# Mutating a nanobody against a DUF642 protein

The target is a DUF642 domain-containing protein from Mesangiospermae.

Target sequence: MLPNGDFELGPKPSDMKGTEVLNKMAIPNWELTGFVEYISSGHTQGDMLLVVPAGKFAVRLGNEASIKQRIKVVKGMYYSLTFSAARTCAQDERLNISVAPDSGVIPVQTVYSSSGWDLYSWAFQAESEIAEIVIHNPGEEEDPACGPLIDGIAMKALYPPRPTNSKYKYILCFVRFLNIICMT

Starting nanobody, numbered sequentially along the chain: QVQLQESGGGLVQAGGSLRLSCAASGTTFGIDLIGWYRQAPGKEREFVAAILSDGETIYADSVKGRFTISRDNAKNTVYLQMNSLKPEDTAVYYCAVGRRVPGAIYKINYWGQGTQVTVSS

Backbone model:
Amino acid sequence: MLPNGDFELGPKPSDMKGTEVLNKMAIPNWELTGFVEYISSGHTQGDMLLVVPAGKFAVRLGNEASIKQRIKVVKGMYYSLTFSAARTCAQDERLNISVAPDSGVIPVQTVYSSSGWDLYSWAFQAESEIAEIVIHNPGEEEDPACGPLIDGIAMKALYPPRPTNSKYKYILCFVRFLNIICMT
Amino acid sequence: QVQLQESGGGLVQAGGSLRLSCAASGTTFGIDLIGWYRQAPGKEREFVAAILSDGETIYADSVKGRFTISRDNAKNTVYLQMNSLKPEDTAVYYCAVGRRVPGAIYKINYWGQGTQVTVSS
């Protein structure tokens, strides 16, 4: 339910200089701030090859760069937000994630590199009918080619777990194993 | 130190198929990626396909669905099956090996000598 969270829709060539995205609205559904790159899996720069684990494309955030999307949500509903991130250099890289209205921030302090890409996930309750998702690199890396990669941003509605009087509902499910009744 | 030997290139008509082979020898511990690049006359070398040590495969958009990369781990050999060839696929094809560096990046450390593929219309 988060449009273009996997970045499979990208900028027009006229909005690109190499991998640099020149127009803050060039990636559909996202508003960009600062230096942002749009990079395909298999992208080569000299003797370096980027491998994107999900889909074909990823976004890299330069120092103080961010991406933002506003999305309609159901007030009071719970949502999960997930994304993958990877660092590009041999130093600690960071991301901050916020889900607003104006008061909500969920900070992520460190991007690990244990397997190249790490998955981040958490839940929030919508405080209004619009959620504003912001992913921001607060880093101050000396090398401008450094900065975290992001891919696979997804948001899903979470329904409250069904009331489980597990004693009774669970018994009906297992007691009916040969005549099964499972409550959905 | 890795030595790479390509084979299987040649002349083929459009719509035809070829299978390239790359045999790696020497010190092959720590190879994280093996794959193929190509270079047409007057153009820069471009990525074609790669296979990672875990078996994951990656393809350039221009060849996806037509080319298939595979590996015979017992022989340290990687194959590129090229189907539905087009004149635009004409190039020198290079085998390449790389190592993982921090992040989602691989550094290409060794290149083969190349094998010519020519697709006539």
């Amino acid at each position: 339910m988060l449009p273009n969270g996997d970045f499979e829709l990208g900028p027009k060539p006229s909005d690109m200089k190499g991998t640099e995205v020149l127009n803050k609205m060039a990636i559909p559904n996202w508003e960009l701030t600062g230096f942002v790159e749009y990079i395909s899996s298999g992208h080569t720069q000299g003797d370096m090859l980027l491998v994107v684990p999900a889909g074909k494309f990823a976004v890299r955030l330069g120092n103080e760069a961010s991406i933002k999307q506003r999305i309609k949500v159901v007030k009071g509903m719970y949502y999960s937000l997930t994304f993958s991130a990877a660092r590009t250099c041999a130093q600690d890289e960071r991301l901050n994630i916020s889900v607003a209205p104006d008061s909500g921030v969920i900070p992520v302090q460190t991007v690990y590199s244990s397997s190249g890409w790490d998955l981040y996930s958490w839940a929030f309750q919508a405080e209004s009918e619009i959620a504003e998702i912001v992913i921001h690199n607060p880093g101050e890396e000396e090398d401008p080619a450094c900065g975290p990669l992001i891919d696979g941003i997804a948001m899903k509605a979470l329904y409250p777990p069904r009331p489980t009087n597990s004693k009774y509902k669970y018994i009906l499910c297992f007691v009916r194993f040969l005549n099964i009744i499972c409550m959905t | 130190q890795v030595q790479l030997q390509e084979s299987g290139g040649g002349l083929v008509q459009a719509g035809g198929s070829l299978r390239l082979s790359c045999a790696a020898s020497g010190t092959t511990f720590g190879i994280d990626l093996i794959g193929w690049y190509r270079q047409a006359p007057g153009k820069e070398r471009e990525f074609v396909a790669a296979i990672l040590s875990d078996g994951e495969t990656i393809y350039a958009d221009s060849v996806k669905g037509r080319f298939t990369i595979s590996r015979d781990n017992a022989k340290n050999t990687v194959y590129l099956q090229m189907n539905s060839l087009k004149p635009e696929d004409t190039a020198v094809y290079y085998c390449a090996v790389g190592r993982r560096v921090p992040g989602a990046i691989y550094k290409i450390n060794y290149w083969g000598q190349g094998t010519q593929v020519t697709v006539s219309s």

All structures and effects on binding described here are computed estimates that have not been tested by experiment.

1. As a result of L to D at position 33, I to H at 58 and I to L at 105, much of the binder's predicted affinity is lost. Originally, I58 in CDR2 rests on target S41 and V51, I105 in CDR3 lies against target M48 and T88, and L33 in CDR1 grazes target L49. The variant has no reliable placement, perhaps because two polar replacements suit this largely greasy surface poorly.

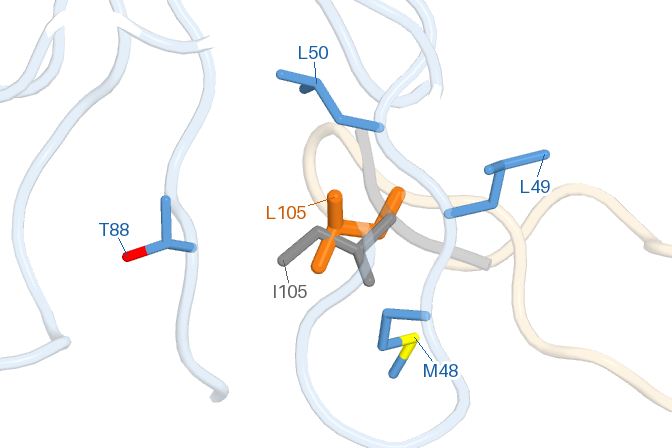
I to L at binder position 105, with the old side chain gray, the new one orange and target M48, L49, L50 and T88 blue. Only one of the repeated predictions is pictured each time, with dashes for its possible hydrogen bonds; the text goes by what most predictions agree on, which may be fewer bonds.

2. The variant with L to M at position 33, L to W at 52 and E to D at 56 is predicted to bind far worse. The original residues only brush target L49, V51 and V52, respectively, yet the variant cannot be docked with confidence. Tryptophan may be too bulky, but such light contacts do not explain the loss.

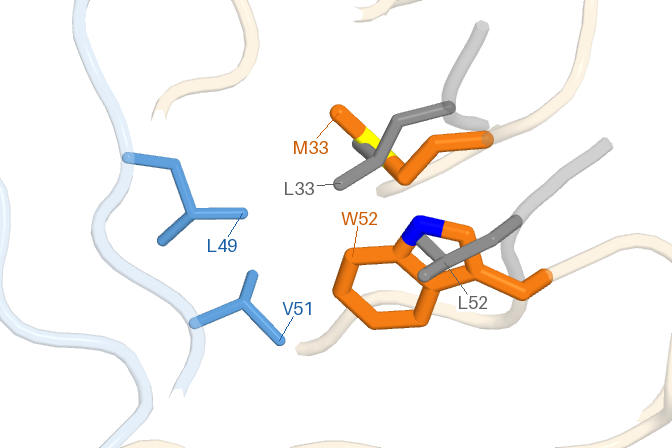
L to W at binder position 52 and L to M at 33, with target L49 and V51.

3. With V to E at position 101, A to I at 104 and I to A at 105, the modeled interaction benefits greatly, making this the best design so far. Binder I104 keeps alanine's contact with target W117 and backbone hydrogen bond to V51, while adding packing on target L50 and L149 and a backbone bond to R87. Binder A105 keeps target M48 but gives up T88, and binder R100 gains a hydrogen bond to the target's S115 backbone. E101 has no steady partner. CDR3 seems better seated, though no single mutation can take the credit.

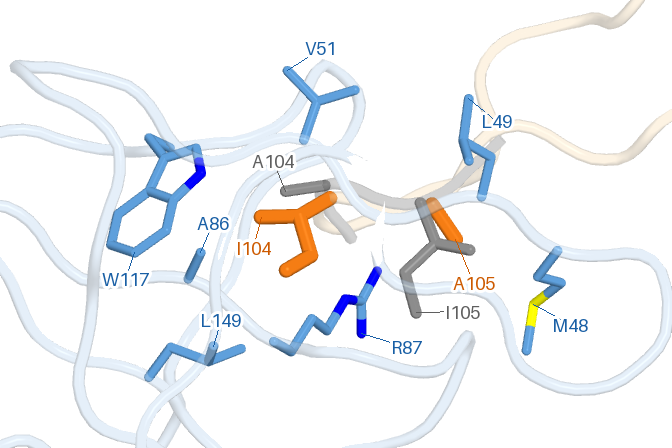
A to I at binder position 104 and I to A at 105, with target M48, V51, R87, W117 and L149.

4. Swap K to Y at position 107 and I to R at 108, and the nanobody ends up a much weaker binder in the prediction. Both CDR3 residues had met target D47, K107 by packing and I108 through a backbone hydrogen bond. No trustworthy pose remains, and removing the lysine from beside that acid may contribute.

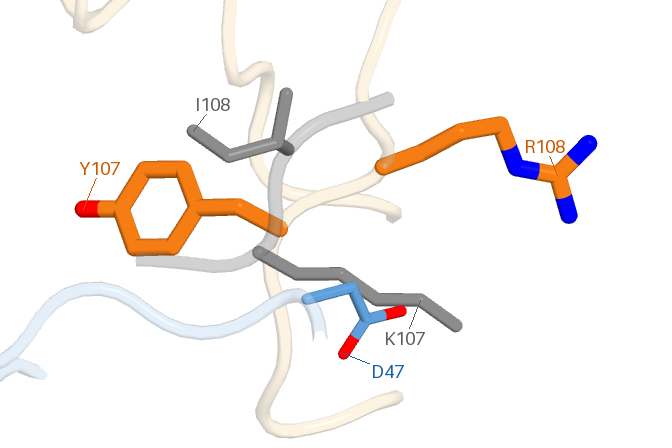
K to Y at binder position 107 and I to R at 108, overlaid on the earlier pose beside target D47.

5. The computed verdict on E to K at position 56, I to V at 58 and Y to F at 106 is that binding worsens. Binder K56 adds hydrogen bonds to the backbone of target V52 and P53, and binder V58 still covers target S41 and V51. F106, in CDR3, retains tyrosine's backbone bond to target L49 and its packing on V51. These contacts leave the decline unexplained.

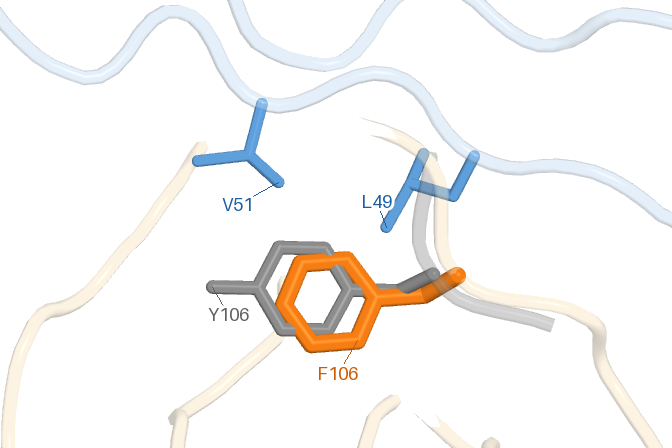
Y to F at binder position 106, with target L49 and V51.

6. With R to K at position 100 and G to E at 103, predicted binding goes down sharply. The shorter lysine loses arginine's hydrogen bond to target S115, and the glutamate only skims target R87 through A90. Binder P102 also leaves target A90, and binder I104 loses its backbone bond to target R87, suggesting that the loop has shifted.

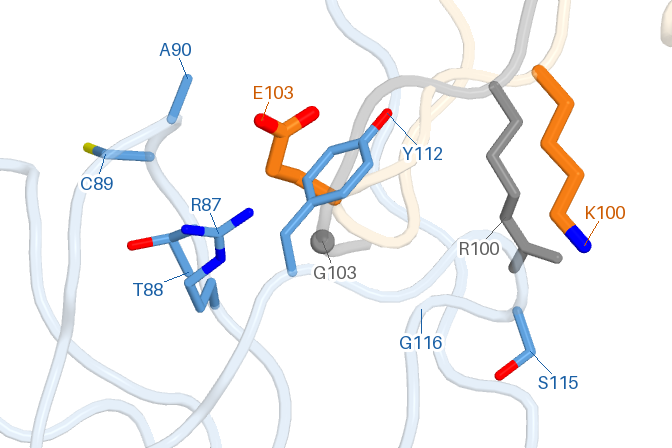
G to E at binder position 103 and R to K at 100, with target R87, T88, C89, A90 and S115.

7. As a result of I to A at position 104 and A to I at 105, predicted affinity is lost. Binder A104 keeps both backbone bonds and its contact with target W117, but no longer reaches L50 or L149. Binder I105 regains target T88, while binder P102 comes off target A90. Moving the bulk one residue along the loop appears to fit less well.

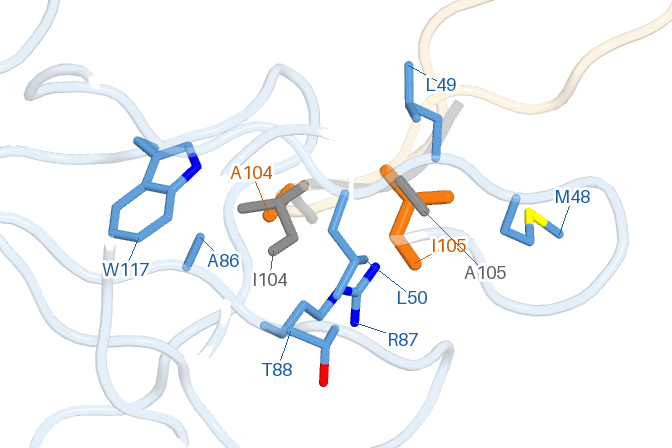
I to A at binder position 104 and A to I at 105, with target M48, L50, R87, T88 and W117.

8. The variant with I to A at position 104 and K to Y at 107 is expected to bind worse. Binder A104 holds its backbone bonds but loses the packing on target L50, W117 and L149. Binder Y107 lies on target M48, whereas lysine lay on D47. Either the reduced packing or the missing positive charge could be responsible.

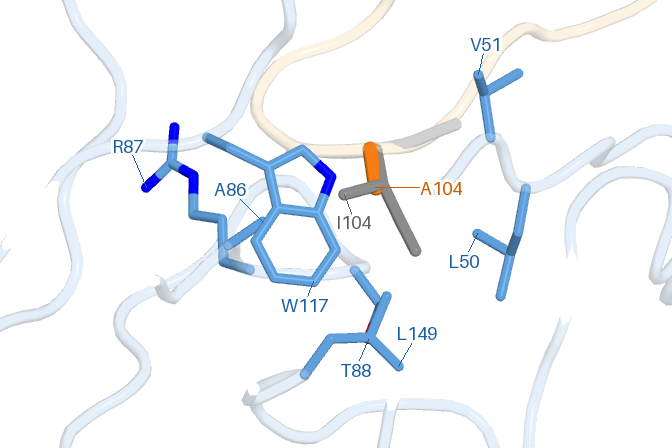
I to A at binder position 104, with target L50, V51, R87, W117 and L149.

9. With R to I at position 100 and G to R at 103, the modeled interaction suffers badly, and no convincing complex emerges. Isoleucine cannot make arginine's side-chain hydrogen bond to target S115. Binder G103 sits close to target R87, so an arginine there may bring both crowding and charge repulsion.

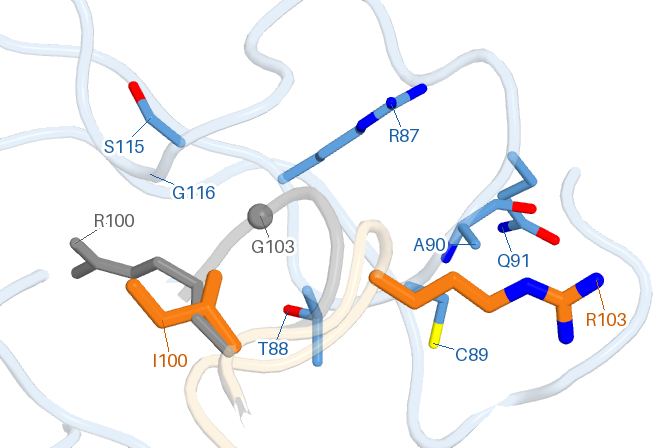
G to R at binder position 103 and R to I at 100, overlaid on the earlier pose near target R87, S115 and G116.

10. Swap R to G at position 100, P to N at 102 and I to V at 104, and the result is a weaker predicted binder. G100 lets go of target S115, and N102 trades packing on target A90 for a glancing contact with R87. Binder V104 lies on target G116 and W117 but loses L50, L149 and the bond to R87. Adding a glycine while removing a proline may also loosen the loop.

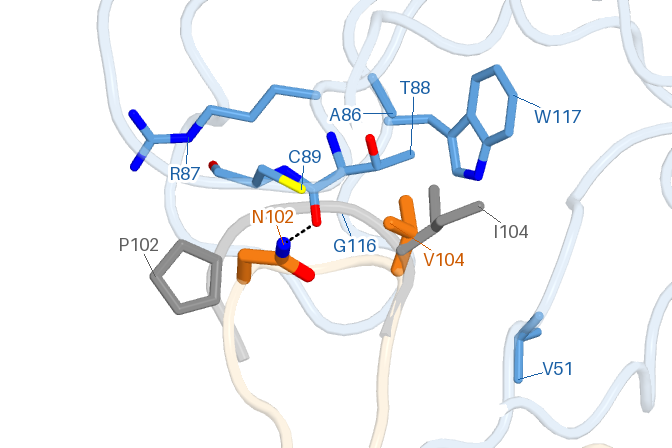
I to V at binder position 104 and P to N at 102, with target V51, R87, G116 and W117.

11. For P to T at position 102 and I to V at 108, the computed verdict is poorer binding. Binder T102 gains a hydrogen bond to target R87 and packs against C89 and Y112. However, binder V108 lacks the backbone bond to target D47, and binder A105 slips off target M48. The gains at the loop tip may not repay the losses along this edge.

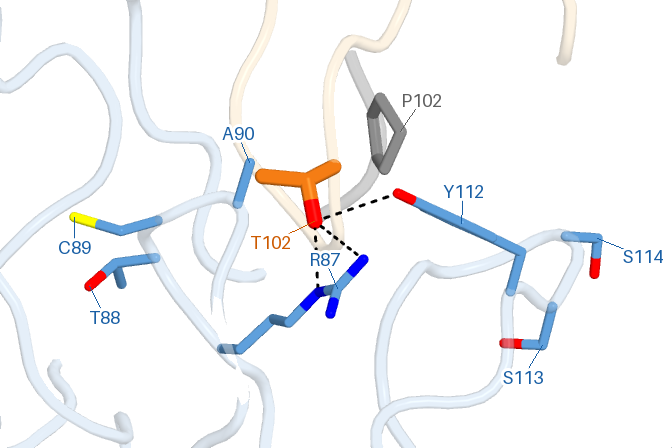
P to T at binder position 102, with target R87, C89, A90 and Y112.

12. What happens with E to M at position 56 and Y to L at 106 is that predicted binding falls steeply. Binder E56 had hardly met target V52, whereas binder Y106 bonded to the target's L49 backbone and covered V51. Losing the ring is therefore the likelier cause, though there is no dependable pose to inspect.

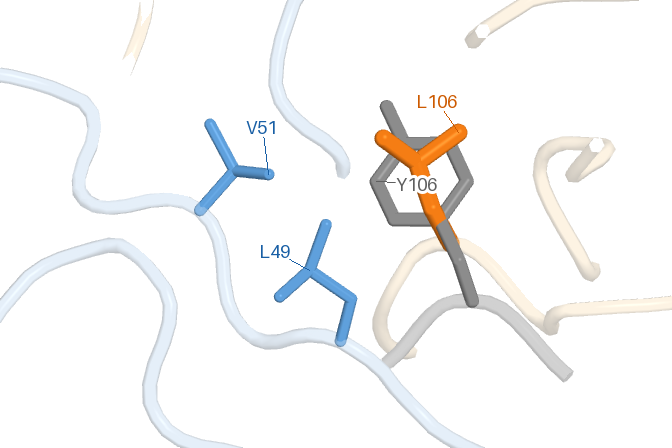
Y to L at binder position 106, with target L49 and V51.

13. As a result of L to R at position 52, G to K at 103 and Y to W at 106, a great deal of predicted affinity is lost, and the binder's placement becomes uncertain. The old residues at 52 and 106 both touched target V51, and the glycine lay near target R87. Three larger side chains, two of them positive, may be more than this site accommodates.

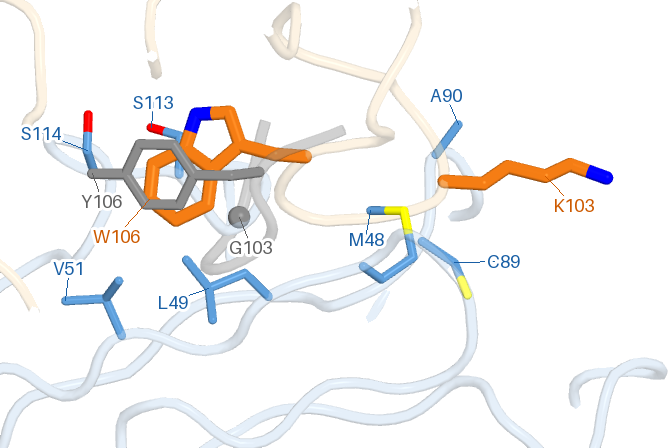
Y to W at binder position 106 and G to K at 103, with target L49, V51, A90 and S113.

14. The variant with I to Q at position 58, K to H at 107 and I to K at 108 binds far worse by prediction, with no settled pose. Glutamine puts a polar group where isoleucine covered target S41 and V51. The other two mutations alter both residues that held target D47, so two footholds may weaken together.

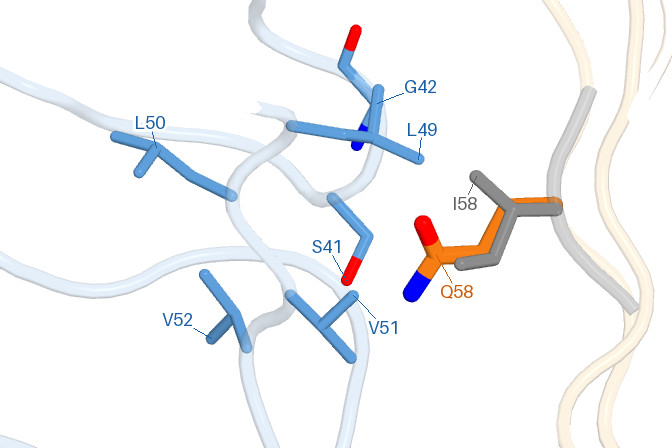
I to Q at binder position 58, overlaid on the earlier pose by target S41, G42 and V51.

15. With I to A at position 104 and Y to F at 106, the modeled interaction benefits, and this becomes the best design so far. Binder A104 gives up target L50 and L149 but retains W117 and the backbone bonds to V51 and R87. Binder F106 meets target L49 and V51 as before, and shedding the hydroxyl may suit those nonpolar neighbors. Still, each mutation appeared earlier in a losing combination, so context seems to matter, and the contacts do not explain the gain.

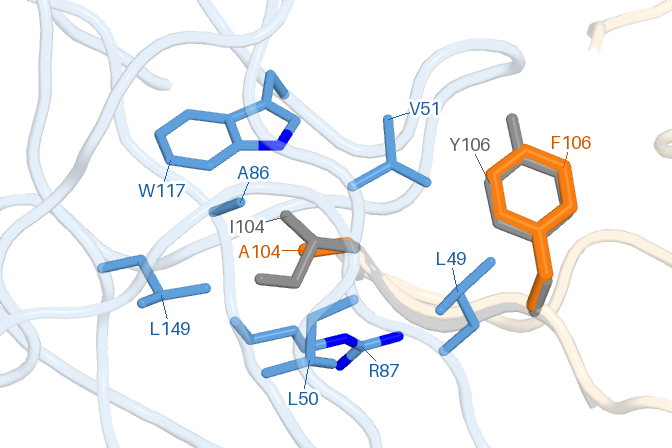
I to A at binder position 104 and Y to F at 106, with target L49, V51, R87 and W117.

16. Swap E to V at position 101 and A to I at 104, and the nanobody is predicted to end up a far weaker binder. V101 now touches target M48, and I104 spreads across target A86, G116, W117 and L149. Yet the backbone bond to target R87 disappears, as does the packing of binder L33 on target L49. The extra hydrophobic contact may come at the cost of how the loop sits.

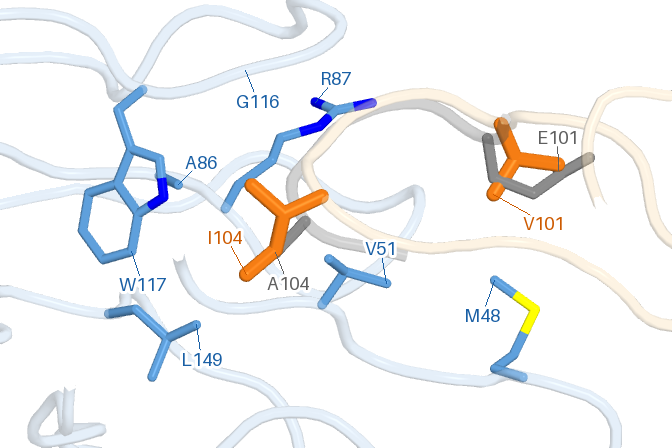
A to I at binder position 104 and E to V at 101, with target M48, A86, R87, W117 and L149.

17. The computed verdict on I to F at position 58, G to K at 103 and F to N at 106 is much worse binding, without a credible pose. Binder I58 and F106 had both leaned on target V51, and making one bulkier and the other polar plausibly spoils that fit. The lysine also puts a positive charge near target R87.

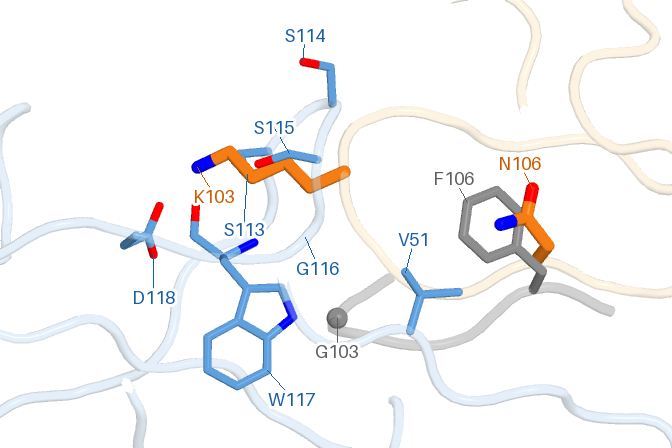
G to K at binder position 103 and F to N at 106, overlaid on the earlier pose with target V51, S115, G116 and W117.

18. With R to L at position 100 and A to L at 104, expected binding goes down heavily, and the variant cannot be placed reliably. Leucine cannot replace the hydrogen bonds from binder R100 to the backbone of target S114 and S115. At binder position 104, its shape may fit awkwardly beside target W117, but the two effects cannot be separated.

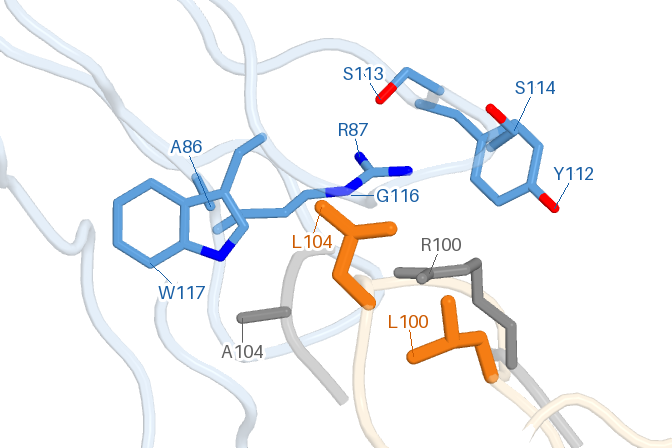
A to L at binder position 104 and R to L at 100, overlaid on the earlier pose with target R87, S114 and W117.

The best design overall comes from step 15: QVQLQESGGGLVQAGGSLRLSCAASGTTFGIDLIGWYRQAPGKEREFVAAILSDGETIYADSVKGRFTISRDNAKNTVYLQMNSLKPEDTAVYYCAVGRREPGAAFKINYWGQGTQVTVSS

It differs from the start by V to E at position 101, I to A at 105 and Y to F at 106, with 104 back at alanine. It is predicted to bind far better than the start, and its modeled interface is moderately confident.

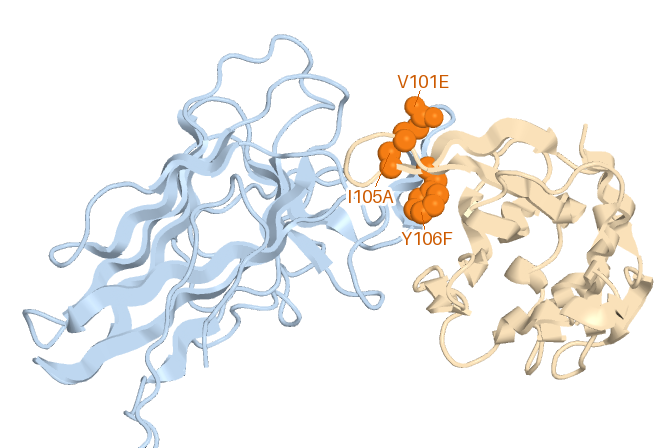
The final complex, with the target pale blue, the binder pale orange and the side chains that differ from the start as orange spheres.

The predictions favor a CDR3 that pairs its backbone with the target's: binder 104 with target V51 and R87, 106 with L49, and 108 with D47. Around those bonds they favor hydrophobic cover, with binder L33, framework F47, I58 and an aromatic F106 over target L49 and V51, and a small A105 against target M48. Binder 104 can be alanine or isoleucine, depending on its neighbors. At the flanks, the favored design keeps R100 reaching the target's S114 and S115 backbone and K107 beside target D47, along with E101, which makes no steady contact.

The predictions disfavor large charged residues in place of binder G103, polar residues at 58, and loss of R100, K107 or the ring at 106, although all of these were tried alongside other mutations. Above all, they favor keeping the backbone pairing intact over adding side-chain contacts at its expense.